The starting design was a 120-residue nanobody that had no reliably predicted way of sitting on its target, an SCP2 domain-containing protein from Chloroflexota. All structures and binding effects described here were computed, and none was measured.

Target sequence: MSIPFPSDAWIKAMMEDLNQSQAYEEAAKNWEGDFYFVIEPGGSLDHTVILYMDLWHGKCREAYEVKDPEARQPAFWLSGPVQTWKKVMTRQLDPIQAMMTGQLRLRGNMAMVMKNVRAAKELVESCTRIPTIFPV

Starting nanobody sequence: QVQLVESGGGMVQPGGSLRLSCAASGFTIGDSLLSWVRRAPGKGPEWVSDIQGVTGDAWYADSVKGRFTISRDNAKNTLYLQMNSLKPEDTALYYCARLIIEGDEVTDHWGQGTQVTVSS

In silico complex, binder last:
């Protein structure tokens, strides 16, 4: 059964898949930093949705759809149109290239993200394993 | 060979300003992601700011946002950090660094640093 992106159900399925990934655990074993993923409107998505992941030492400790963005001060914000998110999540656009060209806009330590290319690739691998319905 | 040489540090009173420079040789800064990192006495390295050499896009640590401005001059192959409204907690050795990504390999190059001291 496919899960709508972006949604609370989607990011929780992502957390479950990611926490079973040995490849991600190894690649991100020293990572400490939480994210707001900001999905801007497009297609049938008519408003911005923010998804939260607390990424810590190769695991995701918490994930949910954000109701109040001011309730947390995550280390990173990553923003872009849902069309761009679909391209990254389906391997049509490399996530590092997306960030370097501004197609996804990062707030936070860019050099730290770039030092963890393998972990970024494993996050995308996890996305590809979730049966997903995109609004575009 | 690749070299990064920082300059422009010194002693200043709280509220003052300094402009740090990082002269690069052996590579083109317009092709690189570049950083300022600082190390206060007795502390580990603290990230200050990044700039994408091609686009000029910049990122800042929350502790310096609004006070510091990273920039570069691609023609002079030089990275800058304009530091305004300086505080005693900004006292540190400031390094510039270059991040290189080739496939899955990531390496960085560091300068030797320039000392900034903010005291009454």
């Amino acid at each position: 059964m496919s899960i709508p992106f972006p949604s609370d159900a989607w990011i929780k399925a992502m957390m479950e898949d990611l926490n079973q990934s040995q490849a991600y655990e190894e690649a991100a074993k020293n990572w400490e930093g939480d994210f707001y993923f900001v999905i801007e409107p497009g297609g049938s998505l008519d408003h911005t949705v923010i998804l939260y992941m607390d990424l810590w030492h190769g695991k995701c400790r918490e994930a949910y759809e954000v109701k109040d963005p001011e309730a947390r001060q995550p280390a990173f914000w990553l923003s872009g149109p849902v069309q761009t998110w679909k391209k990254v999540m389906t391997r049509q656009l490399d996530p590092i290239q997306a960030m370097m060209t501004g197609q996804l806009r990062l707030r936070g330590n860019m050099a730290m993200v770039m030092k963890n290319v393998r972990a970024a690739k494993e996050l995308v691998e996890s996305c590809t394993r979730i049966p997903t319905i995109f609004p575009v | 060979q690749v070299q990064l040489v920082e300059s422009g540090g010194g002693m200043v009173q709280p509220g003052g300003s300094l402009r740090l420079s990082c002269a690069a040789s052996g590579f083109t800064i317009g092709d690189s992601l570049l950083s300022w990192v600082r190390r206060a006495p007795g502390k580990g390295p603290e990230w200050v700011s990044d700039i994408q050499g091609v686009t000029g896009d910049a990122w800042y640590a929350d502790s310096v946002k609004g006070r510091f401005t990273i920039s570069r001059d691609n023609a002079k192959n030089t990275l800058y950090l304009q530091m305004n409204s300086l505080k005693p907690e900004d006292t540190a050795l400031y390094y510039c660094a270059r991040l290189i990504i080739e496939g899955d390999e990531v390496t960085d190059h560091w300068g030797q640093g320039t000392q900034v001291t903010v005291s009454s």

Residues are numbered sequentially along each chain, not by an antibody scheme. Each candidate was built from and compared with the working design, meaning the best one so far.

The first candidate carried L99F in the binder's CDR3 loop and was predicted to be a worse binder than the starting design. Phenylalanine kept the position hydrophobic but replaced a branched side chain with a larger, rigid ring. Neither version had a dependable pose, so no contact could explain the loss, and L99 stayed.

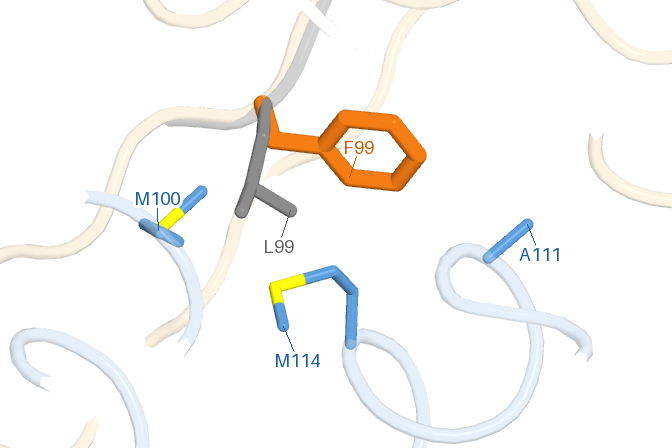
L99F, with the old binder laid onto the new pose, showing the old side chain in gray, the new one in orange and target M100, A111 and M114 in blue. Only one of the repeated predictions is pictured each time, with dashes for its possible hydrogen bonds; the text goes by what most predictions agree on, which may be fewer bonds.

The S35D variant, altered in CDR1, was modelled as engaging the target less strongly than the working design did. A small, neutral hydroxyl gave way to a carboxylate, which is costly to shield from water. With no trustworthy placement before or after, that cost was only a possible cause, and serine was retained.

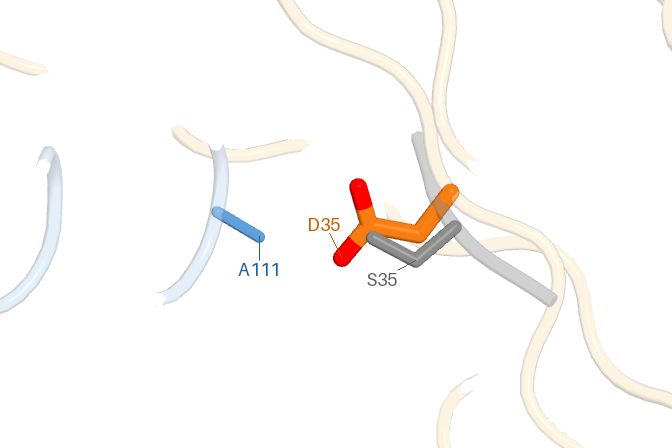
The binder's S35D substitution, shown with target A111.

Following W59M in CDR2 and I101L in CDR3, predicted affinity turned out lower. One substitution traded a broad aromatic surface for a flexible chain, and the other moved a branch point. The pose remained uncertain and the two effects could not be separated, so both were dropped.

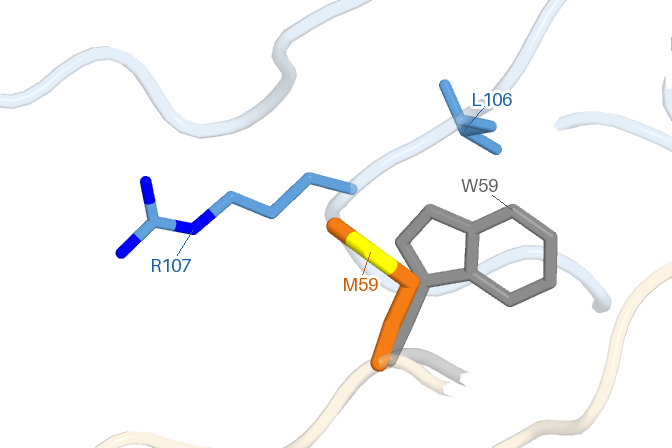
W59M with target L106 and R107, the old binder laid onto the new pose.

Carrying D50S in CDR2, the binder was impaired in computed binding. Serine can still form hydrogen bonds, but it lacks the reach and charge of aspartate. No reliable contacts showed which property mattered, and D50 stayed.

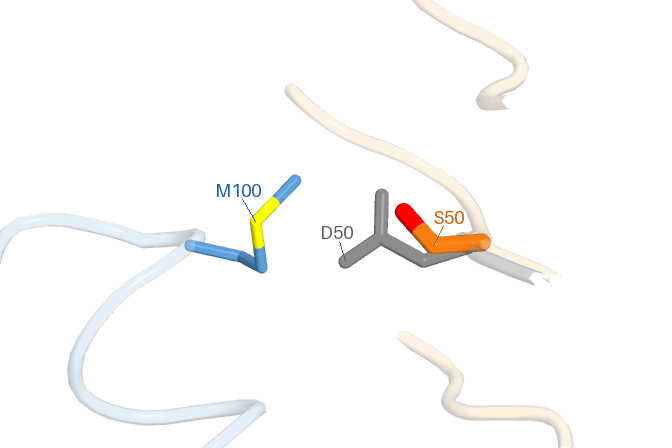
D50S with target M100, the old binder laid onto the new pose.

The W59I variant's predicted grip on the target was looser than before. This time the binder's tryptophan was replaced on its own, which suggested that hydrophobicity alone could not stand in for the large, flat ring. The placement was still unresolved, and the substitution was discarded.

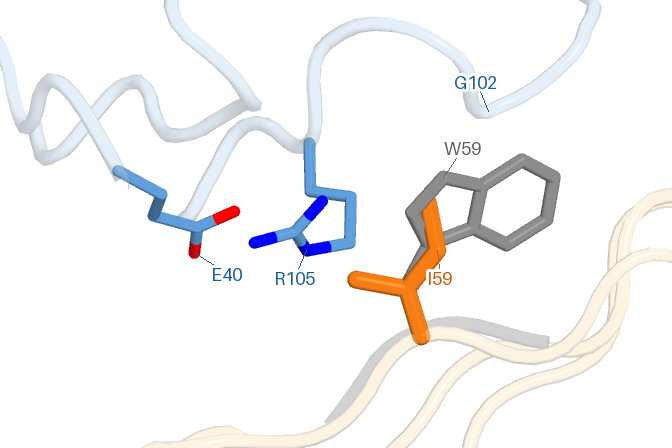
W59I with target E40, G102 and R105, the old binder laid onto the new pose.

The S35K form of the binder was expected to grip the target less tightly. It too lacked a credible pose and was set aside. Since charges of both signs had now fared worse at binder position 35, the simplest inference was that a small, neutral side chain suited the site.

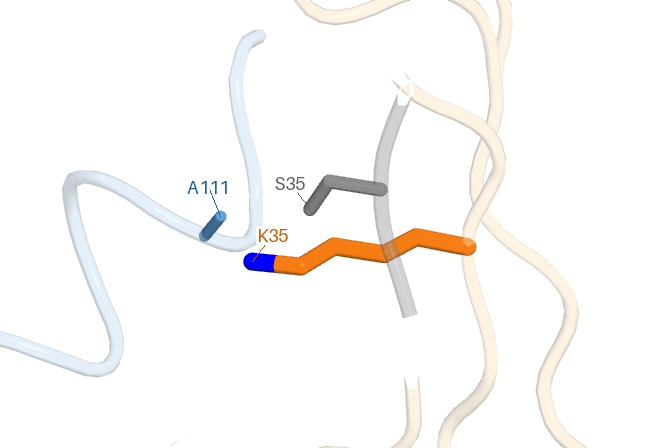
The binder's S35K substitution, shown with target A111.

The candidate combining L33I in CDR1 with D50N in CDR2 was predicted to be a poorer binder than the working design. Both changes were conservative, shifting a branch toward the backbone and turning an acid into a neutral amide. Without a settled pose, neither could be singled out, and neither was kept.

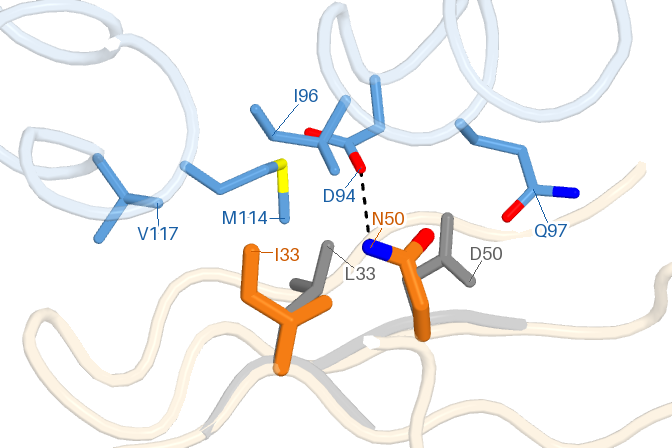
L33I and D50N with target D94, I96, Q97, M114 and V117, the old binder laid onto the new pose.

With D50V and W59I together, the binder engaged the target less strongly in the prediction. CDR2 lost both a charge and an aromatic ring to branched aliphatic side chains, and its position on the target stayed uncertain. W59I had already been unfavorable alone, so this rejected pair said little about valine itself.

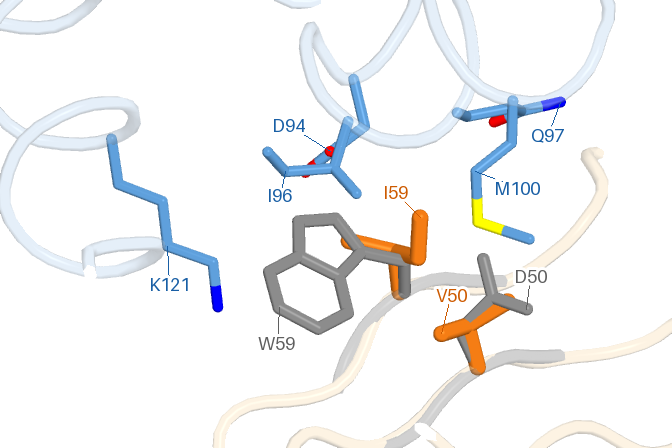
D50V and W59I with target D94, I96, Q97, M100 and K121, the old binder laid onto the new pose.

Computed affinity after D50R and Q52Y came out lower. These substitutions reversed a charge and put two bulky side chains close together in CDR2. Crowding or electrostatics might have been responsible, but there were no dependable contacts to check, and the starting sequence remained the working design.

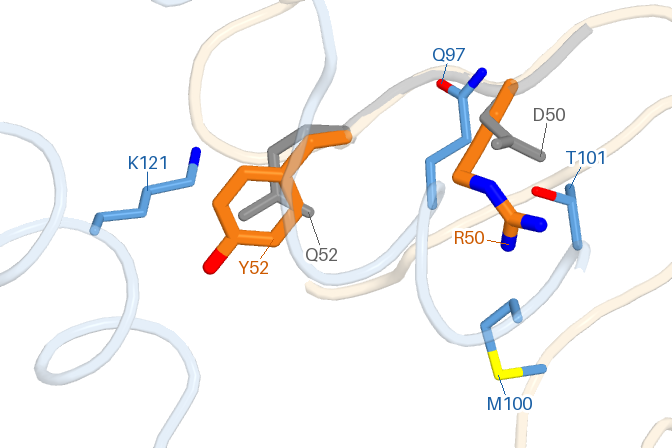
D50R and Q52Y with target Q97, M100, T101 and K121, the old binder laid onto the new pose.

Carrying V106T in CDR3, the binder was improved in predicted binding. The complex now had a well-defined pose, in which binder T106 rested against target K115, a helix residue. Threonine has nearly the shape of valine, with a hydroxyl in place of one methyl group. It plausibly preserved the fit while better suiting the partly polar surroundings of a lysine. This candidate became the working design.

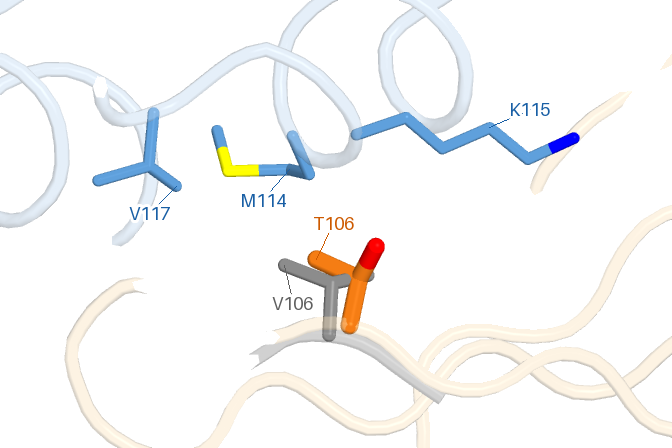
V106T with target M114, K115 and V117.

With D50T and I101L, the modelled grip on the target was far looser than before. In the working design, binder D50 had hydrogen-bonded to the backbone of target M110 and A111 and lain against A111, while binder I101 touched target M114. The variant no longer held a reliable pose.

A carboxylate is well suited to accepting hydrogen bonds from exposed backbone amides at the start of a helix, and threonine's single hydroxyl may have been a poor replacement. That reading fitted every earlier candidate lacking D50, although I101L could also have contributed. Both substitutions were discarded.

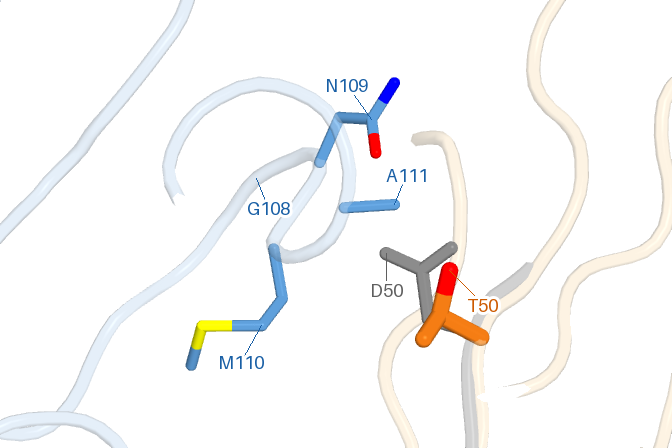
D50T with target G108, N109, M110 and A111, the variant laid onto the earlier design's pose.

The I100S form, changed in CDR3, was predicted to hold the target less tightly. Neither isoleucine nor serine made a lasting contact with the target, so the interface did not explain the result. Isoleucine may have helped support the loop's shape, and it stayed in the working design.

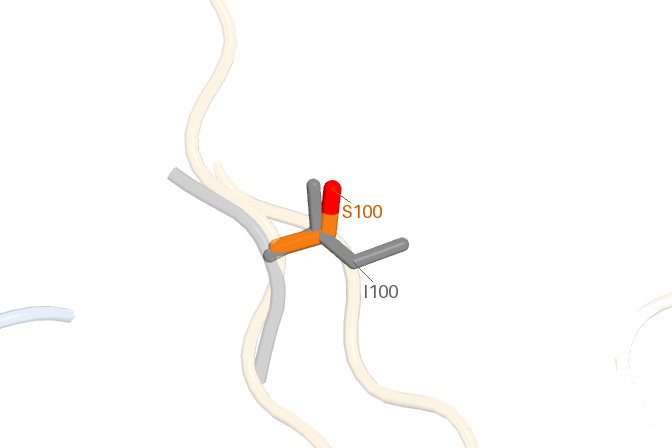
The binder's I100S substitution, with no target residue close enough to be drawn.

Tried alone, L33I gave a worse predicted binder than the working design. The binder's leucine had nestled against target M110, A111 and M114, whereas isoleucine met target M100 instead. The two side chains are equal in size and similarly hydrophobic, so shape was the likely cause: branching next to the backbone may have kept isoleucine from fitting the same helical patch. L33 was retained.

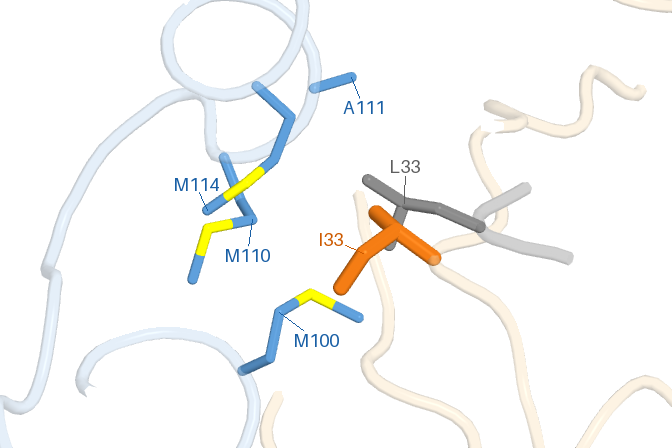
L33I with target M100, M110, A111 and M114.

The I101Y variant was computed to engage the target far more strongly than the working design did. Binder I101 had leaned on target M114, but the tyrosine lay against target D94, I96 and V117 and formed a hydrogen bond to D94. Tyrosine seemed to suit this mixed surface, offering a ring to the hydrophobic side chains and a hydroxyl to the acidic one.

The pose shifted as well. The binder's framework residue W47 moved from target G108 and N109 to A111 and K115, binder V54 gained contact with target T101, and binder W59 lost contact with target M110. The benefit may therefore have come partly from reseating the whole nanobody. I101Y joined V106T in the working design.

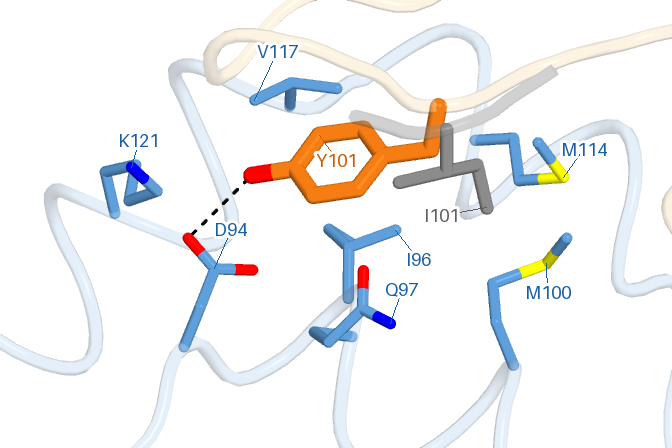
I101Y with target D94, I96, Q97, M114 and V117, the old binder laid onto the new pose.

Following I100S and D108E, both in CDR3, predicted affinity turned out higher. Binder residue 100 only grazed target M114, whether it was isoleucine or serine. Binder D108 had made no persistent contact, whereas E108 formed a salt bridge with target K115. Elsewhere, binder Q52 gained a hydrogen bond to the backbone of target L106.

Glutamate's extra methylene plausibly brought the charge within reach of the lysine. However, D108E was never tried alone, and the earlier loss with I100S came before the pose had shifted, so the credit belonged to the pair. Both substitutions were carried forward.

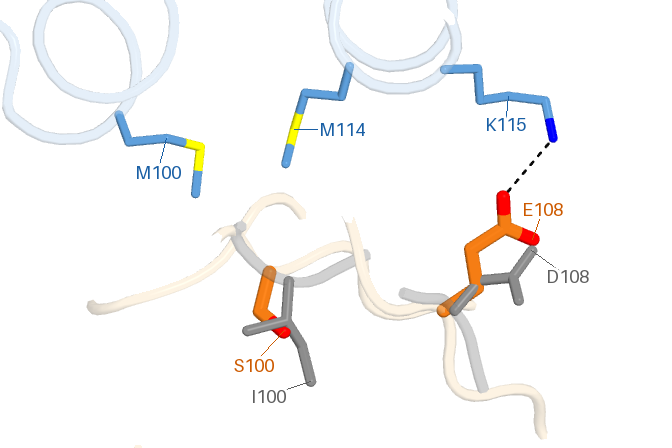
I100S and D108E with target M100, M114 and K115.

That candidate was the best design overall, differing from the start by I100S, I101Y, V106T and D108E. It was predicted to bind far better than the starting design, and its interface was modelled with confidence.

Final nanobody sequence: QVQLVESGGGMVQPGGSLRLSCAASGFTIGDSLLSWVRRAPGKGPEWVSDIQGVTGDAWYADSVKGRFTISRDNAKNTLYLQMNSLKPEDTALYYCARLSYEGDETTEHWGQGTQVTVSS

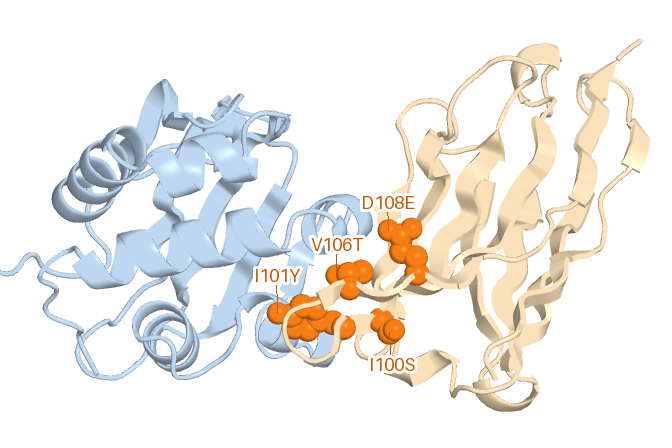
The whole final complex, with the target in pale blue, the binder in pale orange and the side chains that differ from the start as orange spheres.

Taken together, the predictions favored a binder that covered the target's helical patch around M110, A111 and M114 with well-fitted hydrophobic side chains. In the final model, binder L33 and L99 both met target A111 and M114, and binder W47 lay against target A111, M112 and K115. Binder W59 covered the neighboring target loop at G108 and N109, while binder V54 touched target T101.

Around that patch, the predictions favored polar groups that could reach the target's backbone: binder D50 for target M110 and A111, binder Q52 for target L106, and binder T106 for target M114. The largest gain came from tyrosine at binder position 101, which in the final model hydrogen-bonded to target D94 and contacted I96, Q97 and V117. Acidic binder residues met the target's lysines, E108 pairing with K115 and D104 with K121, although D104 also sat near the like charge of target D94.

The predictions argued against removing the binder's aspartate at 50, placing a charge at 35, putting phenylalanine at 99, or using isoleucine in place of L33 or W59. Serine at binder position 100 was favored only in the company of Y101 and E108. Above all, they favored leucine and tryptophan over the target's hydrophobic patch, bordered by hydrogen-bonding and acidic side chains long enough to reach their partners.